Designing a nanobody against a Roadblock/LAMTOR2 domain protein

A surface that mixes greasy side chains with acidic and polar ones poses a double problem. A binder gains by covering the greasy parts, but any polar group it buries gives up water and needs a new partner. The target here, a Roadblock/LAMTOR2 domain-containing protein from a Myxococcales bacterium, offers such a surface, and the binder is a nanobody.

Target sequence: MTTHDRRQHRSDDPLVALHYQLATARARENLDAMVLADGSGIVVAGAGSWAVCEEIAAYAPLLAESDPAPVSTRISELRDAVLVQPLAYSDGPVFLCARGEASHAAIASTAEGIVRILRAA

Starting nanobody: QVQLQESGGGLVQAGGSLRLSCAASGSLFGLLKEGWYRQAPGKQRELVAAIYSSGFTLYANSVKGRFTISRDNAANTVYLQMNSLKPEDTAVYYCNVIIRVGILRFTDYWGQGTQVTVSS

Residues are numbered sequentially along each chain, without an antibody numbering scheme. All structures and outcomes here come from computational predictions assessed at the interface, not from measurement. Each variant edits the running best and is compared with it. At first that is the starting nanobody, which has no reliably predicted way of sitting on the target.

Q: Is the variant with F to Q at position 56 predicted to bind better than the running best, worse, or the same?

A: Worse, in the prediction. This CDR2 edit trades an aromatic ring for a polar amide. Neither version settles into a dependable pose, so no contact can explain the decline. F56 stays.

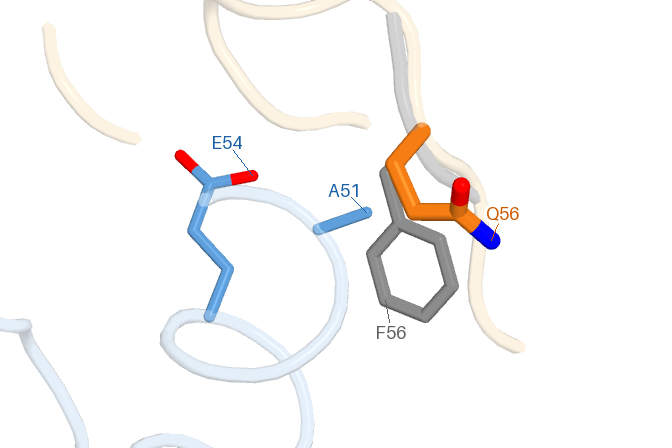
F to Q at position 56 near target A51 and E54, with the old binder laid onto the new pose; in the close-ups the old side chain is gray, the new one orange and the target's residues blue. Only one of the repeated predictions is pictured each time, with dashes for its possible hydrogen bonds; a bond that most other predictions lack is treated as absent in the text.

Q: Does the variant with R to V at position 100 gain or lose predicted affinity?

A: It loses predicted affinity. In CDR3, a long, positively charged hydrogen-bond donor gives way to a short, branched hydrocarbon. The binder's placement is uncertain before and after, and the edit is dropped.

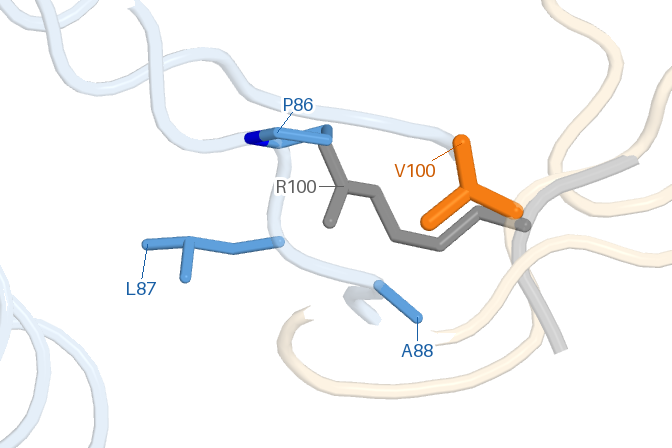
R to V at position 100, with the old binder laid onto the new pose and target P86, L87 and A88 drawn.

Q: Up, down, or flat: predicted binding after F to R at position 56?

A: Down, as modelled. A positive charge might seem a natural match for an acidic surface, but this CDR2 arginine brings no trustworthy pose and does less well than the ring it replaces. The binder keeps F56.

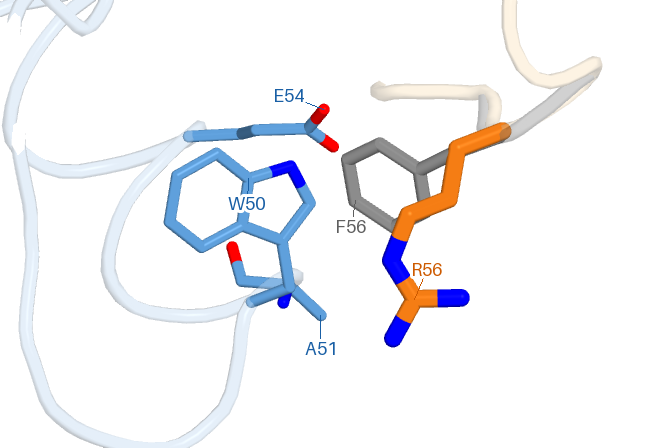
F to R at position 56, with the old binder laid onto the new pose and target W50, A51 and E54 drawn.

Q: If we make R to K at position 100 and F to V at position 106, do we lose predicted affinity?

A: Yes, predicted affinity falls. Both edits shrink CDR3 side chains, one keeping its charge and the other staying nonpolar. The pose remains unresolved, and the loss cannot be assigned to either edit. Neither is kept.

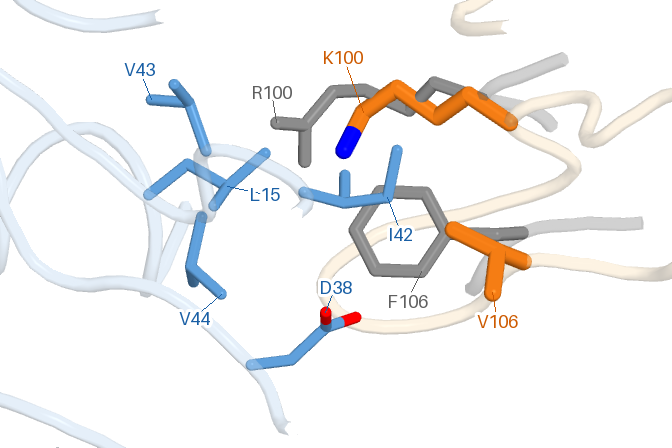
R to K at position 100 and F to V at position 106, with target L15, D38, I42, V43 and V44.

Q: What would you expect from R to F at position 100?

A: Expect weaker binding, likely. Phenylalanine keeps bulk at this CDR3 position but gives up charge and side-chain hydrogen bonding. With no firm pose, the cause stays open, though bulk alone apparently cannot stand in for the binder's R100, which remains.

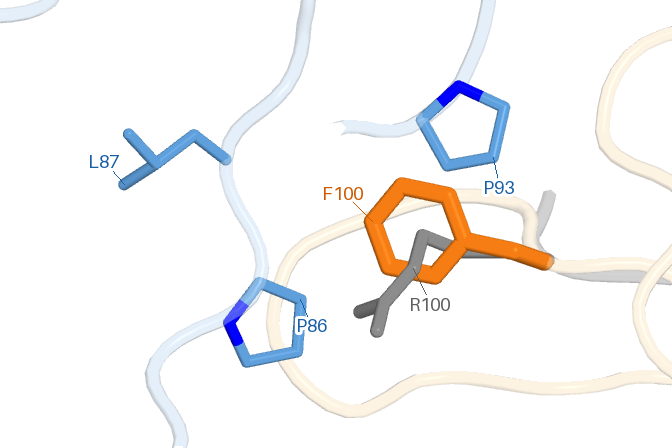
R to F at position 100, with the old binder laid onto the new pose and target P86, L87 and P93 drawn.

Q: Suppose Y to D at position 52 is introduced. What happens to predicted binding?

A: It is predicted to weaken. A large aromatic residue in CDR2 becomes a small acid, and there are still no reliable contacts to interpret. The starting nanobody remains the running best.

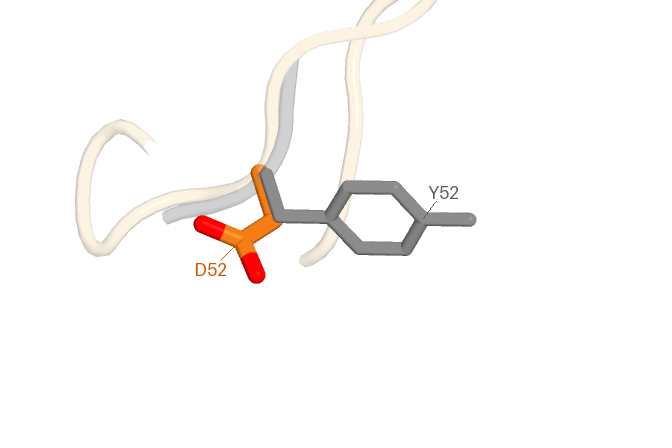
Y to D at position 52, with the old binder laid onto the new pose and no target residue near enough to be drawn.

Q: Is the variant with Y to G at position 52 and I to L at position 103 predicted to be better, worse, or the same?

A: Far better, by prediction, and a well-defined pose now appears. The binder's L103, in CDR3, nestles against target P14, L15, L18 and L118, a nonpolar patch on the helices that suits a leucine. The binder's G52, in CDR2, only grazes target E54.

Leucine branches farther from the backbone than isoleucine and may fit this patch more easily, while glycine may give CDR2 room or flexibility. The edits arrive together, so neither can take the credit alone. Both pass into the new running best.

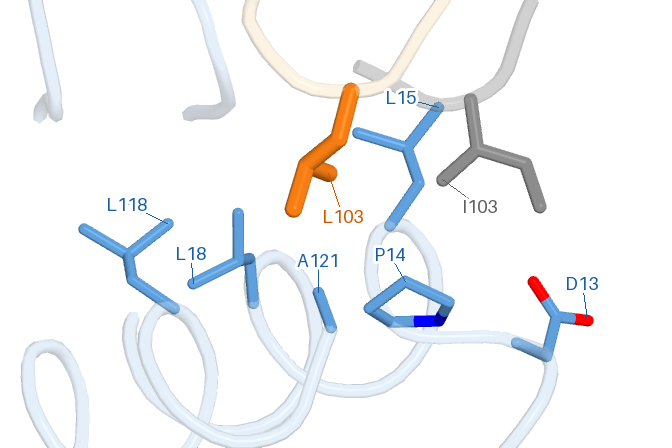
I to L at position 103, with target D13, P14, L15, L18, L118 and A121.

Q: Does the variant with F to K at position 106 gain or lose predicted affinity?

A: It gains predicted affinity. The binder's F106, in CDR3, rests against target D38 and I42, putting a nonpolar ring beside an acid. K106 still lies against I42, but also forms a salt bridge with D38 and a hydrogen bond to target S40. Lysine probably suits this mixed spot because its hydrocarbon stem serves the greasy neighbour while its charged tip serves the polar ones.

Elsewhere, the binder's R100 gains a hydrogen bond to the backbone of target V43. K106 is carried forward.

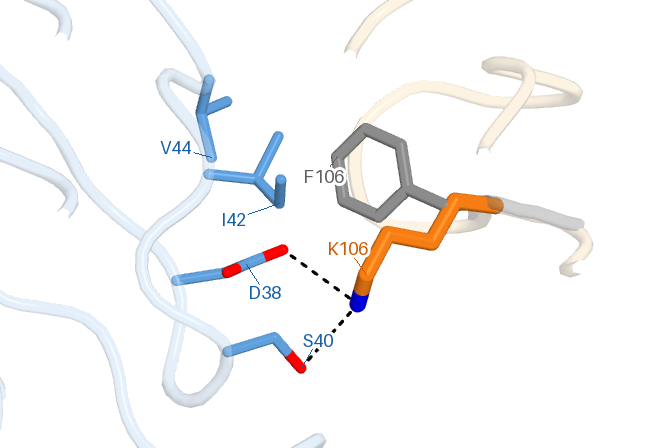
F to K at position 106, with target D38, S40, I42 and V44.

Q: Up, down, or flat: predicted binding after F to W at position 56?

A: Sharply down, as modelled. The binder's F56 lies against E54 and E55 on a target helix, and with tryptophan the whole pose becomes uncertain. The larger ring may not fit there. Since glutamine and arginine also fared worse in the starting design, the preference may be for a nonpolar ring of phenylalanine's size. F56 stays.

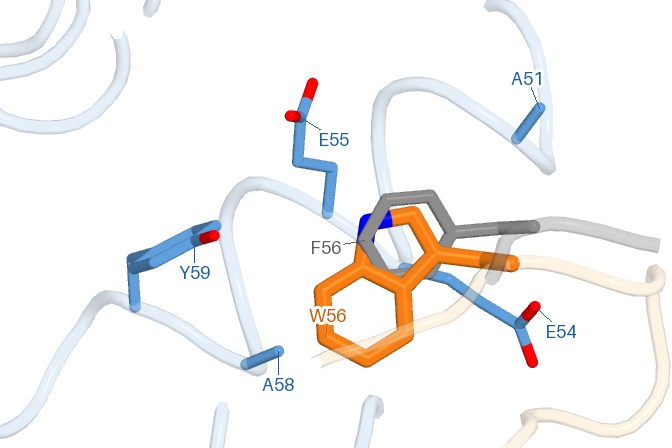
F to W at position 56, with target A51, E54, E55, A58 and Y59.

Q: If we make S to K at position 53 and S to M at position 54, do we lose predicted affinity?

A: Yes, predicted affinity falls steeply. Each of these CDR2 serines hydrogen bonds to target E54 through both its backbone and its side chain, and the binder's S54 also sits against target W50 and A51. K53 and M54 keep the backbone bonds but lose the side-chain ones, and M54 touches W50 but not A51.

The binder's F56 gains a backbone hydrogen bond to E54, while its R100 loses contact with target L15. The missing hydroxyls are a plausible cause of the decline, though the two edits cannot be separated. Both are discarded.

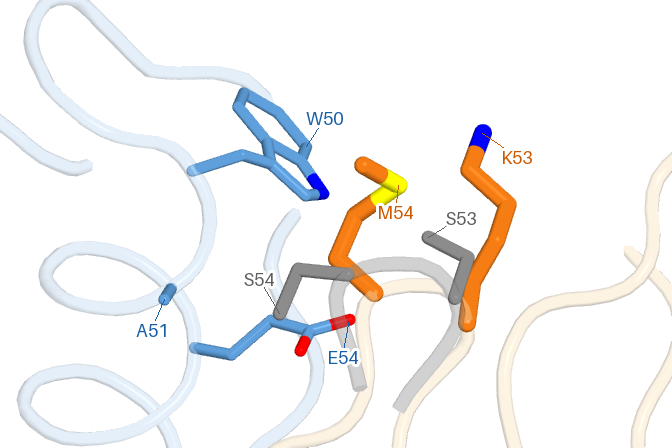
S to K at position 53 and S to M at position 54, with target W50, A51 and E54.

Q: What would you expect from S to T at position 54?

A: Expect much weaker binding, likely. Threonine keeps the hydroxyl that the binder's S54 offers to target E54, yet the model can no longer place the binder with confidence. Serine sits against target W50 and A51, so there may be no room for an extra methyl group. S54 is retained.

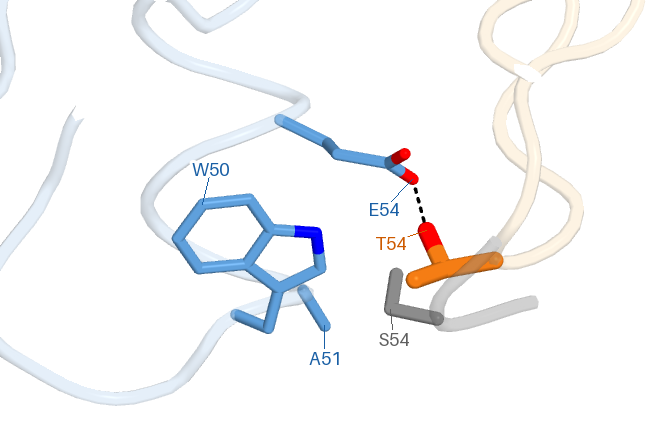
S to T at position 54, with target W50, A51 and E54.

Q: Suppose L to Y at position 32 and K to A at position 106 are introduced. What happens to predicted binding?

A: It is predicted to weaken greatly, and the defined pose is lost. In the running best, the binder's L32 in CDR1 and K106 in CDR3 both touch target I42. Alanine cannot reproduce lysine's bonds to target D38 and S40, and tyrosine may crowd I42. Either edit or both could be responsible, and neither is kept.

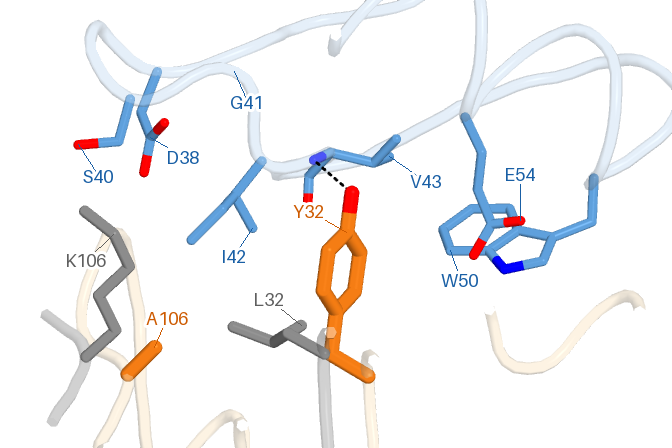
L to Y at position 32 and K to A at position 106, with target D38, S40, G41, I42, V43, W50 and E54.

Q: Is the variant with S to T at position 53 predicted to be better, worse, or the same?

A: Better, in the prediction. The binder's T53 keeps the backbone hydrogen bond to target E54, but its side chain bonds to target W50, where serine's bonded to E54. The added methyl may steer the hydroxyl toward this new partner or steady CDR2. The same swap is harmful one position along, so even neighbouring serines need separate consideration. T53 joins the running best.

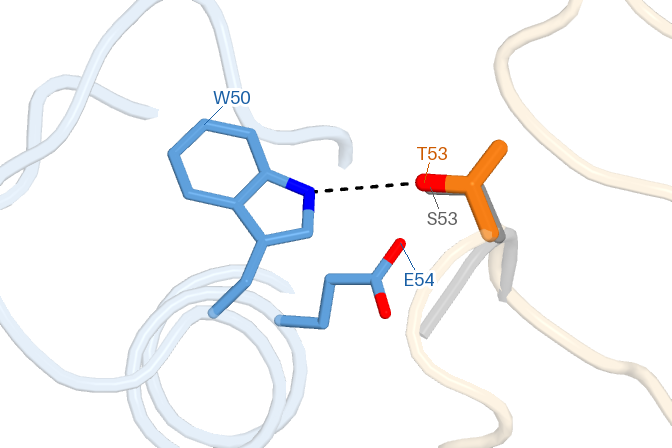
S to T at position 53, with target W50 and E54.

Q: Does the variant with F to K at position 56 and L to M at position 103 gain or lose predicted affinity?

A: It loses a great deal of predicted affinity. Beforehand, the binder's F56 covers target E54, E55 and A58, and its L103 meets target P14, L15, L18 and L118. Afterwards no reliable pose remains. Flexible chains replace a flat ring and a compact branch, which may loosen both contacts, but their separate effects are unknown. Both edits are dropped.

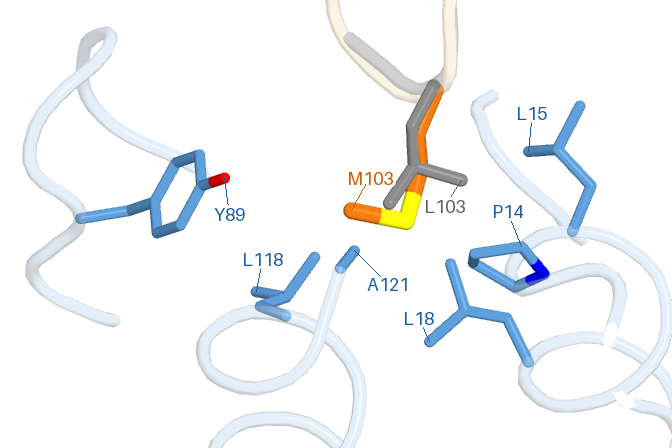
L to M at position 103, with target P14, L15, L18, Y89, L118 and A121.

Q: Up, down, or flat: predicted binding after S to D at position 54?

A: Far down, as modelled. The binder's D54 keeps the backbone hydrogen bond to target E54 and the contact with target W50, but loses the side-chain bond to E54 and the contact with target A51. An acid in place of a hydrogen-bond donor probably repels the glutamate. Taken with threonine and methionine, this suggests a need for both a hydroxyl and very little bulk. S54 stays.

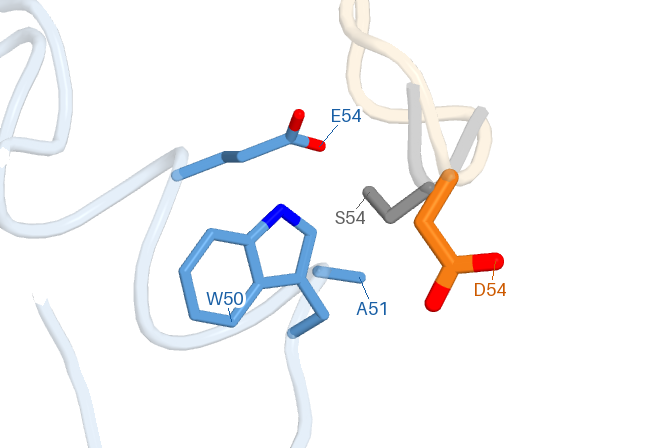
S to D at position 54, with target W50, A51 and E54.

Q: If we make R to K at position 100, do we lose predicted affinity?

A: Yes, predicted affinity drops sharply. The binder's R100 leans on target L15 and hydrogen bonds to the backbone of target V43 and V44. K100 holds no lasting contact, and the binder's L103 also loses touch with target L118. Charge is preserved, so the likely difference is arginine's reach and its flat, multi-donor tip, which valine and phenylalanine also lack. R100 is kept.

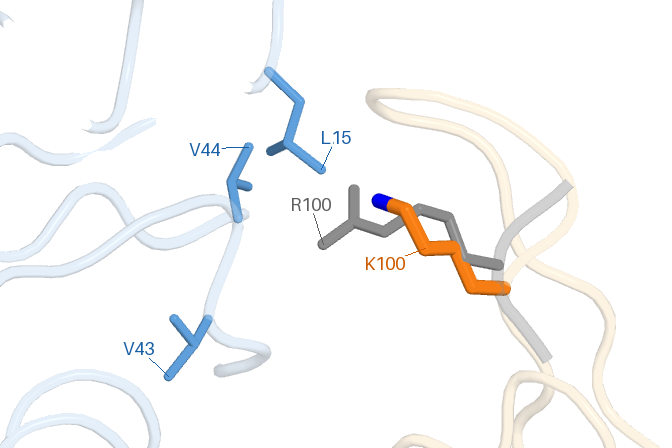
R to K at position 100, with target L15, V43 and V44.

The best design overall carries Y to G at position 52, S to T at position 53, I to L at position 103 and F to K at position 106. It has a confidently modelled interface and is predicted to bind far better than the starting nanobody.

Final nanobody: QVQLQESGGGLVQAGGSLRLSCAASGSLFGLLKEGWYRQAPGKQRELVAAIGTSGFTLYANSVKGRFTISRDNAANTVYLQMNSLKPEDTAVYYCNVIIRVGLLRKTDYWGQGTQVTVSS

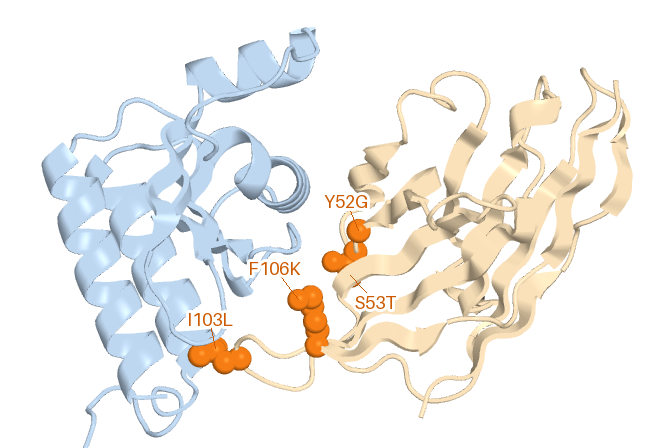
The whole final complex, with the target pale blue, the binder pale orange and the side chains that differ from the start as orange spheres.

For this target, the predictions favor a CDR3 that combines nonpolar packing with well-placed hydrogen-bond donors. The binder's L103 covers the patch around target L15 and L18, and its L104, never varied, meets target V44, Y89, V94 and L118. Arginine is favored at position 100 to engage the target backbone at V43 and V44, and lysine at position 106 to pair with target D38 and S40. From CDR1, L32 and K33 rest on target I42.

In CDR2, the predictions favor small hydroxyl residues facing target W50 and E54: threonine at position 53 and serine at position 54. The binder's F56 lies along the same helix, and its L58 meets target Y59. Glycine at position 52 is supported only together with L103.

The predictions argue against extra bulk or an acid at binder position 54, a larger ring or a positive charge at position 56, and even a charge-preserving replacement for R100. Positive charge appears to help where it can reach a specific partner, and having acidic residues nearby is not enough.